Q: The target is a Bacteroidales protein of CAZy families CBM50 and GH73.

Target sequence: MGLLILLARNGDTFKSLGKEFGISRRKLVKYNDLHRDYTIVDGDIIYLKEKNKKATGDYTVYVVKDGDSMHTISQKFGIRLKNLYKLNAKDGDYVPEIGDMIWLK

Starting minibinder: ERPELNVLFASFRIRRDDAEEILDMLREGRSSGSSRVIIWFEDDDGSDDGYVTLRIFVEVRSESERQKYKNLFKKIFKKIFKKEKKKQ

Here is the predicted structure of the unmutated complex.
């Protein structure tokens, strides 16, 4: 259950990354819980493999910090976005606030 | 081509709970240039004491970038070392 991450550069696209790494654009978009029209920006966390359904290890909770969204948290911990919502009994309308506790497993 | 001449590797054994912070350090400390940064978090069995192997691969495009990433790796090592000392 490993996580393979690329840090994006300006100019990267899912198409160009797909060519570079031999991975279809459709898979890259899916791995990252994004849409085809997303414009990759410098420093984006881009998964080159499918993320996990939940975190591993001993710790189970993340405390939300300024600037977090459910998607940024899912990218930081390598958890599929749909699974992260499910782990927390939330739907897509939920917007995390600083100090909220997010279950990672 | 000779990719290992333009490549930096680093490997660390870290707590999973520290992974997010170290990933942030890599994101903040990367050059905005042409370097390709790939990060690998590996669970040996997924049943260990919450540790993972972090592998960092950087393909650099200049000696300036090489030195920048060497310095970044040193900062990461110091952070990990401090965290291990606090736990003990």
């Amino acid at each position: 259950m490993g996580l393979l991450i690329l840090l994006a550069r300006n100019g990267d696209t899912f198409k160009s990354l797909g060519k570079e790494f031999g991975i279809s654009r459709r898979k890259l978009v899916k791995y990252n819980d994004l849409h085809r029209d997303y414009t990759i920006v410098d420093g984006d966390i881009i998964y080159l493999k499918e993320k996990n359904k939940k975190a591993t290890g001993d710790y189970t909770v993340y405390v939300v910090k300024d600037g977090d969204s459910m998607h940024t948290i899912s990218q930081k911990f390598g958890i599929r976005l749909k699974n992260l919502y499910k782990l927390n009994a939330k739907d897509g309308d939920y917007v995390p606030e600083i100090g909220d506790m997010i279950w990672l497993k | 081509e000779r990719p290992e001449l333009n490549v930096l590797f680093a490997s660390f054994r870290i707590r999973r709970d520290d992974a997010e912070e170290i990933l942030d350090m890599l994101r903040e400390g990367r050059s905005s240039g042409s370097s390709r940064v790939i990060i690998w978090f590996e669970d040996d069995d997924g049943s260990d004491d919450g540790y993972v192997t972090l592998r960092i691969f950087v393909e650099v495009r200049s000696e300036s970038e090489r030195q920048k990433y060497k310095n970044l790796f040193k900062k990461i090592f110091k952070k990990i070392f401090k965290k291990e000392k606090k736990k003990q």

A: All structures and binding effects described here are computed predictions, not laboratory measurements.

Q: What does V37Y+F41Y do to the binder?

A: Both positions lie in its second strand, where V37 pairs backbones with target L7, and F41 pairs with target L3 while touching target I5. The predicted effect is strongly negative. The tyrosines keep those contacts, but binder L23 loses target I45. Their extra bulk may disturb neighboring packing.

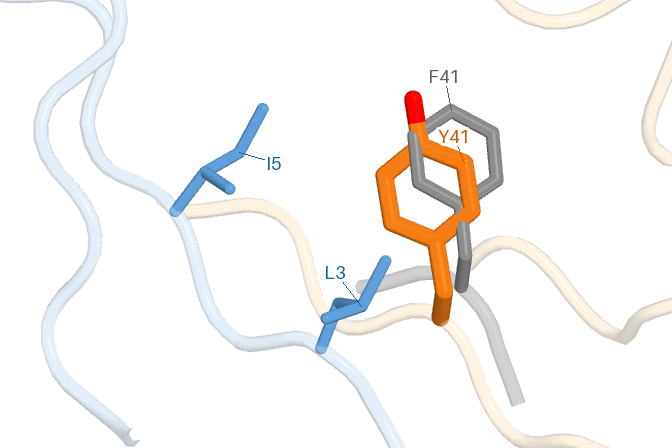
F41Y beside target L3 and I5, with the old side chain gray, the new one orange and target residues blue. These views use one predicted model apiece and draw its polar contacts as dashes; the discussion ignores those that don't recur across predictions.

Q: What about L26Y+R30S+I39L?

A: In the binder, first-helix L26 grazes target L7, loop residue R30 forms a salt bridge with target D42, and strand residue I39 rests against target I5 and L7. The calculation heavily disfavors this mutant. Y26 adds nothing, S30 loses the bridge, and L39 keeps its backbone pairing but no longer packs against target I5. Either loss could matter.

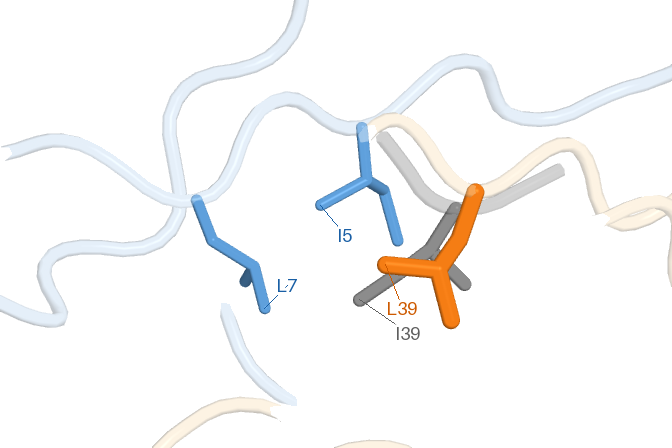
I39L with target I5 and L7.

Q: How does R15P+F41P fare?

A: Binder R15, in the first strand, has no lasting target contact, while F41 pairs with target L3. The mutant is disfavored. P41 still touches target L3 and I5, but the backbone hydrogen bond disappears. Proline lacks an amide hydrogen and may unsettle either strand.

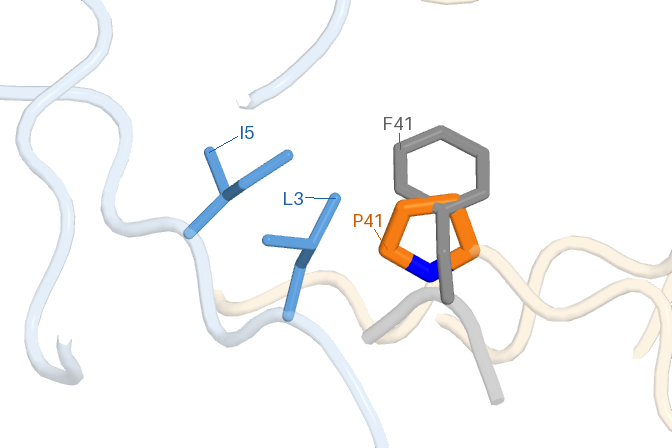
F41P with target L3 and I5.

Q: And L26V+R30Q?

A: Binder L26 just reaches target L7, and R30 contacts target L7 and D42. Here the predicted effect is negative. Both new side chains meet target L7, but the salt bridge to target D42 goes, as does one between binder E20 and target K76. The added packing may not compensate.

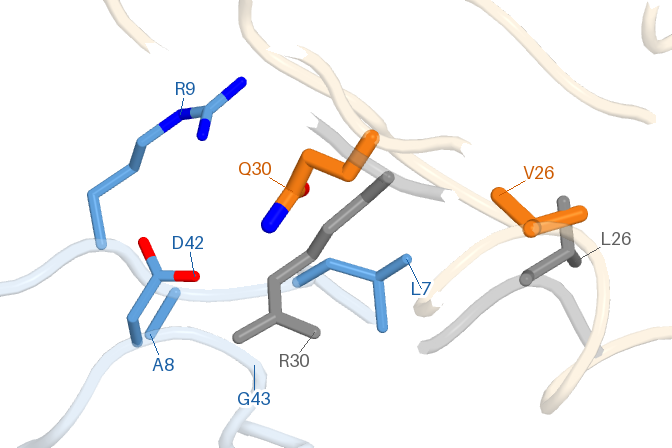
R30Q and L26V with target L7, A8, R9, D42 and G43.

Q: What happens with D17Q+F41I?

A: D17, in the binder's first helix, touches target Y59, and F41 lies against target L3 and I5. The calculation favors this mutant, which becomes the working design. Q17 keeps its contact with target Y59, now joined by binder E20, and I41 preserves the backbone pairing. Better helix packing or isoleucine's preference for strands could be responsible.

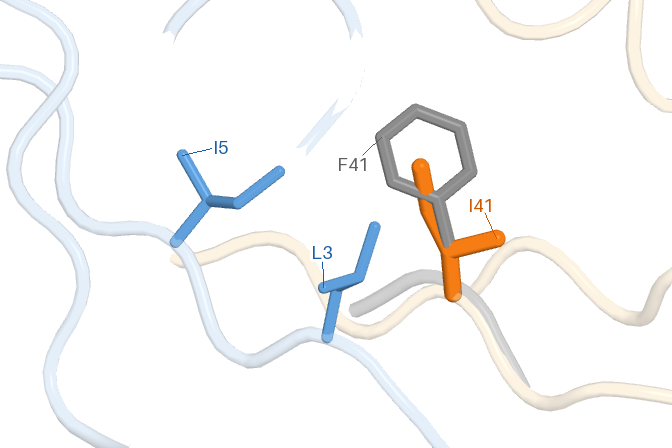
F41I with target L3 and I5.

Q: How about R27G+R30N+V37F?

A: Binder helix residue R27 touches target L7 and I45 and hydrogen-bonds to the backbone of target G43. R30 bridges to target D42, and V37 pairs with target L7. A large negative effect is predicted. G27 and N30 give up nearly all contact, while F37 stays paired. Stripping this patch plausibly hurts, though glycine may also weaken the helix, and the ring may crowd its neighbors.

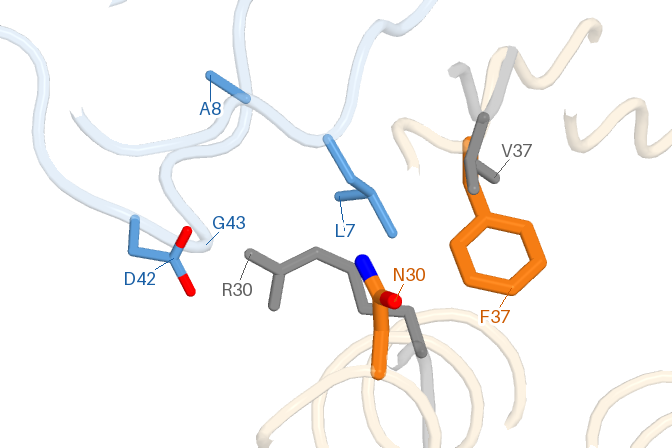
V37F and R30N with target L7, A8, D42 and G43.

Q: What comes of R27Y+R36N?

A: Binder R27 lies against target L7 and I45, while R36, in the second strand, forms salt bridges with target D12 and E20. This pair is disfavored. Y27 turns to target D42 and G43, and N36 hydrogen-bonds to target E20 but loses both bridges. That acidic patch probably prefers a positive charge.

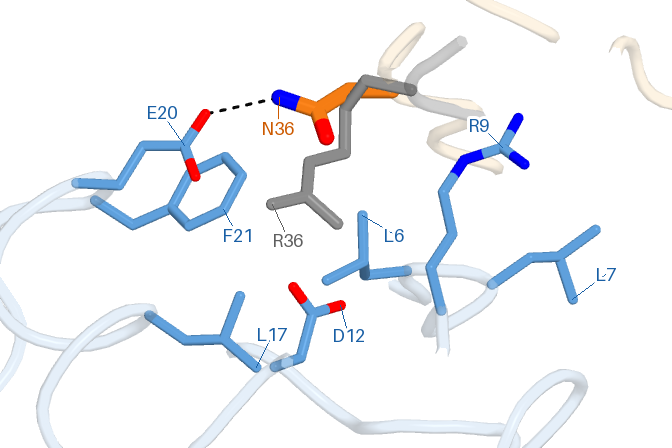
R36N with target L6, L7, R9, D12, L17, E20 and F21.

Q: And N6S+S35A?

A: Both sit in binder loops, N6 without a steady target partner and S35 brushing target R9. The prediction is essentially unchanged, so the working design stays. The new residues are just as peripheral, which likely explains it.

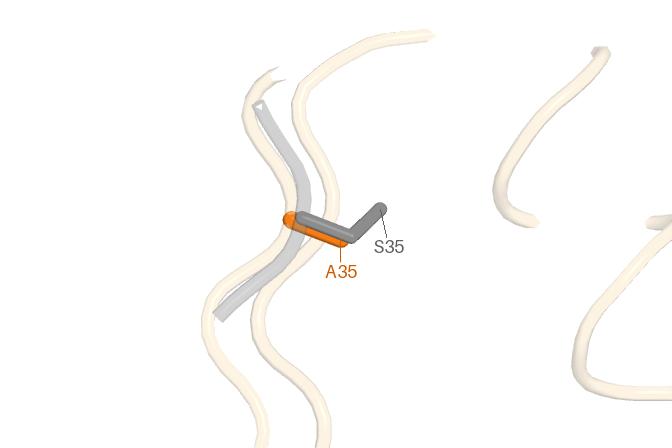
S35A, with no target residue near enough to draw.

Q: What does S34G+G50N do?

A: These are also binder loop positions: the S34 backbone hydrogen-bonds to target R9, and G50 skims target G57 and D58. The predicted effect is positive, and both replacements enter the working design. G34 keeps its bond, N50 hydrogen-bonds to the backbone and side chain of target D58, and binder R16 regains target T56. The added polar contacts are a likely cause, although neither replacement appears alone.

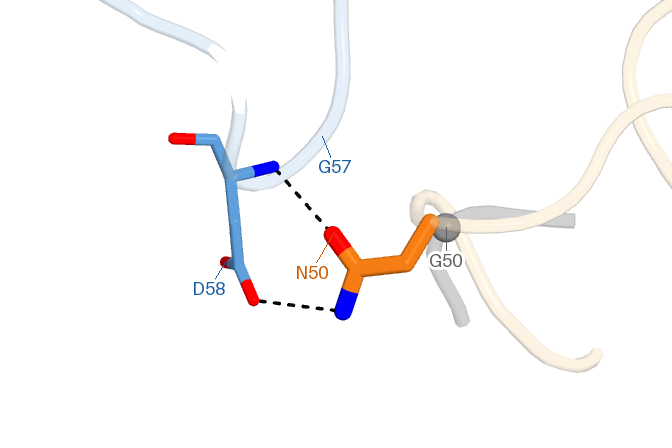
G50N with target G57 and D58.

Q: How does R16S+R61K compare?

A: Binder helix residue R16 hydrogen-bonds to target T56 and rests against it, while loop residue R61 sits near the similarly charged target R9. The calculation is indifferent, and neither is kept. S16 still bonds to the backbone of target T56, and K61 leaves the charges as they were, so little of importance seems to change.

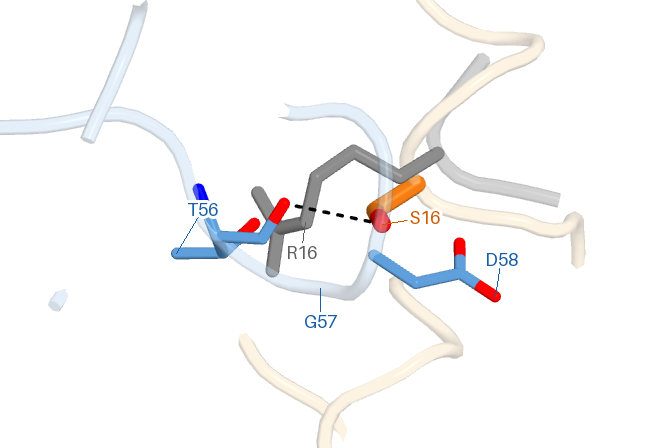
R16S with target T56, G57 and D58.

Q: What about R30V+K86A?

A: Binder R30 now touches target D42 and G43, salt bridge included, while K86, in the second helix, has no regular contact. The predicted effect is neutral, leaving the working design in place. V30 nestles against target L7, R9, D42 and G43, suggesting that packing can substitute for the bridge.

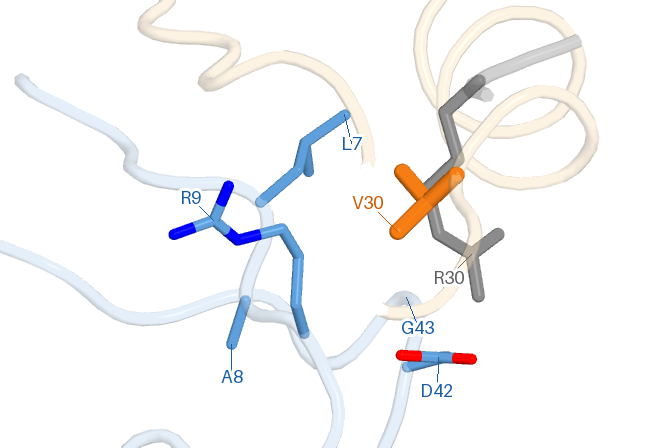
R30V with target L7, A8, R9, D42 and G43.

Q: And R16S+E20H?

A: On the binder's first helix, R16 bonds to target T56, and E20 touches target F77 and bridges to target K76. The mutant is neither favored nor disfavored and is not adopted. H20 contacts target Y59, K76 and F77, while binder D24 takes over the bridge, perhaps offsetting its loss.

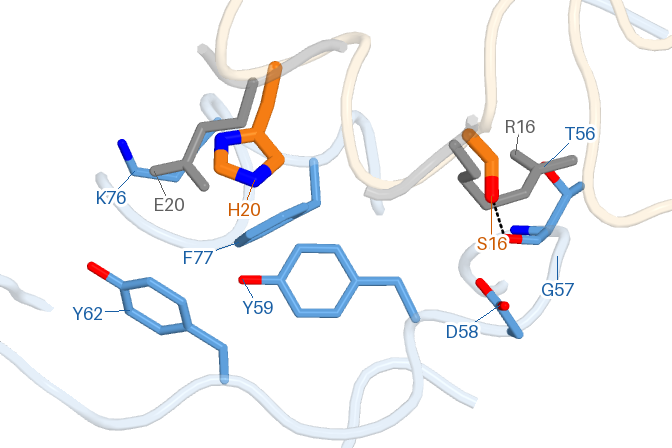
E20H and R16S with target T56, G57, D58, Y59, Y62, K76 and F77.

Q: What happens with W40A+D43P+V52A?

A: In the binder, second-strand W40 leans on target L4, loop residue D43 grazes target M1 and T56, and third-strand V52 has no stable contact. The calculation favors the trio, making it the working design. A40 and P43 hardly reach the target, and A52 stays away. Binder D49 gains contact with target T56 as R16 loses its hydrogen bonds there. These contacts do not explain the improvement.

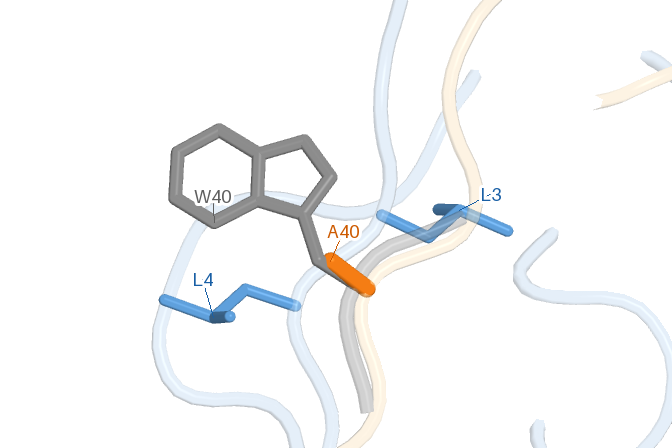
W40A with target L3 and L4.

Q: How does E20A+D49P+K79N fare?

A: Binder E20 meets target K76 and F77, loop residue D49 touches target T56, and second-helix K79 has no consistent partner. No appreciable change is predicted, and the working design stands. P49 largely withdraws, while A20 keeps both neighbors without the salt bridge, which therefore seems dispensable.

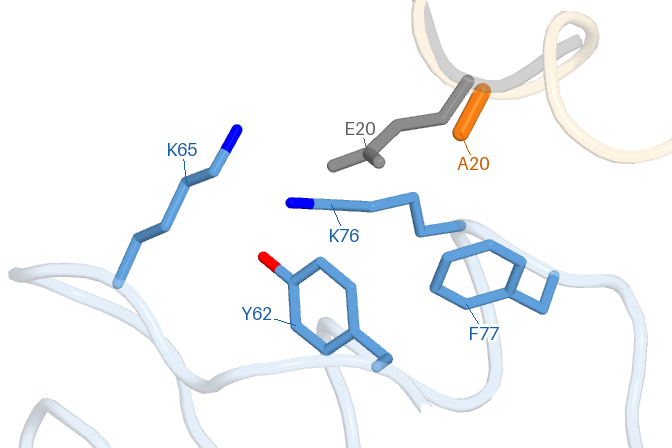
E20A with target Y62, K65, K76 and F77.

Q: What about R16H+R36W+I39V?

A: Binder R16 touches target T56, R36 bridges to target D12 and E20, and I39 packs against target I5 and L7. The predicted effect is negative. H16 adds a hydrogen bond to target T56, but W36 trades both bridges for contact with target F21, and V39 retains only backbone pairing. Lost charge and lost packing may both contribute.

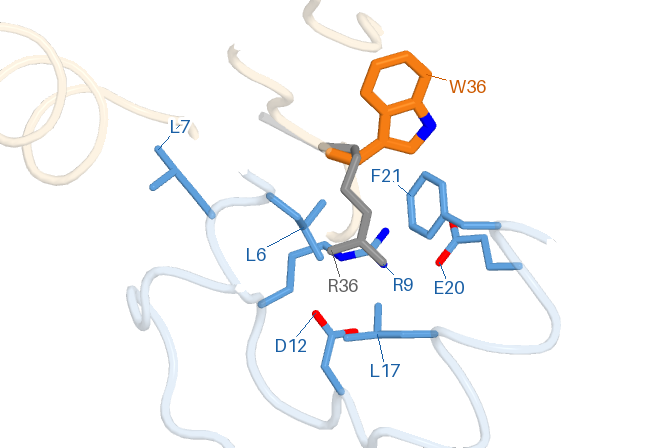
R36W with target L6, L7, R9, D12, L17, E20 and F21.

Q: And R16Q+R36W?

A: Binder R16 again starts against target T56, with R36 bridging to target D12 and E20. The calculation disfavors this mutant. Q16 hydrogen-bonds to target T56, while W36 merely rests on target R9. Since I39 is intact and position 16 tolerates serine earlier, losing R36 is the likelier cause.

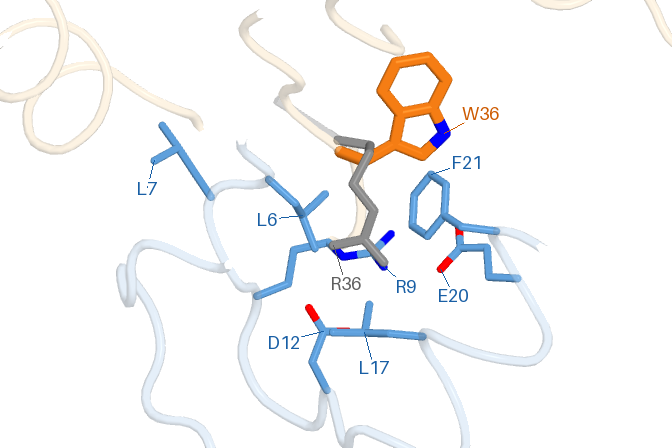
R36W among target L6, L7, R9, D12, L17, E20 and F21.

Q: Which design is best overall?

A: The one carrying D17Q+S34G+W40A+F41I+D43P+G50N+V52A is strongly favored over the start, and its interface is predicted with confidence.

Its sequence: ERPELNVLFASFRIRRQDAEEILDMLREGRSSGGSRVIIAIEPDDGSDDNYATLRIFVEVRSESERQKYKNLFKKIFKKIFKKEKKKQ

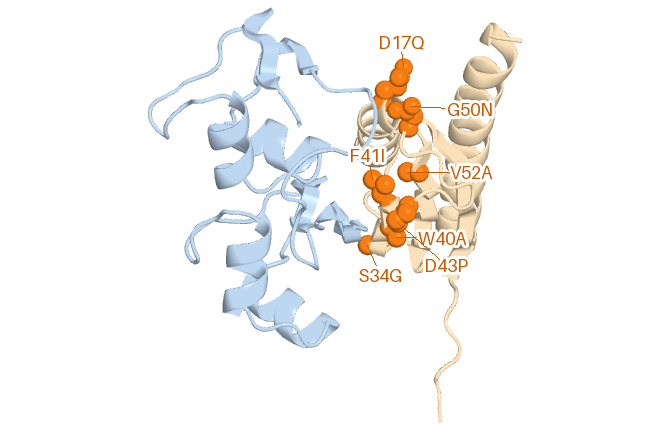
The final complex, with the target pale blue, the binder pale orange and side chains that differ from the start as orange spheres.

Q: What does this target want from a binder?

A: The predictions favor a strand whose positions 37, 39 and 41 pair with target L7, I5 and L3, using beta-branched side chains: valine, isoleucine and isoleucine. Around it, they favor arginine at 36 for target D12 and E20, arginine at 27 for target L7, G43 and I45, and asparagine at 50 for target D58. Binder position 30 accepts arginine or valine, both touching target D42, while 16 and 20 tolerate variety and 40 needs no large ring.

Because the replacements come in groups, the cautions are inferences. Disfavored mutants carry aromatics at 37, proline or tyrosine at 41, leucine or valine at 39, uncharged residues at 27 or 36, or neutral polar ones at 30.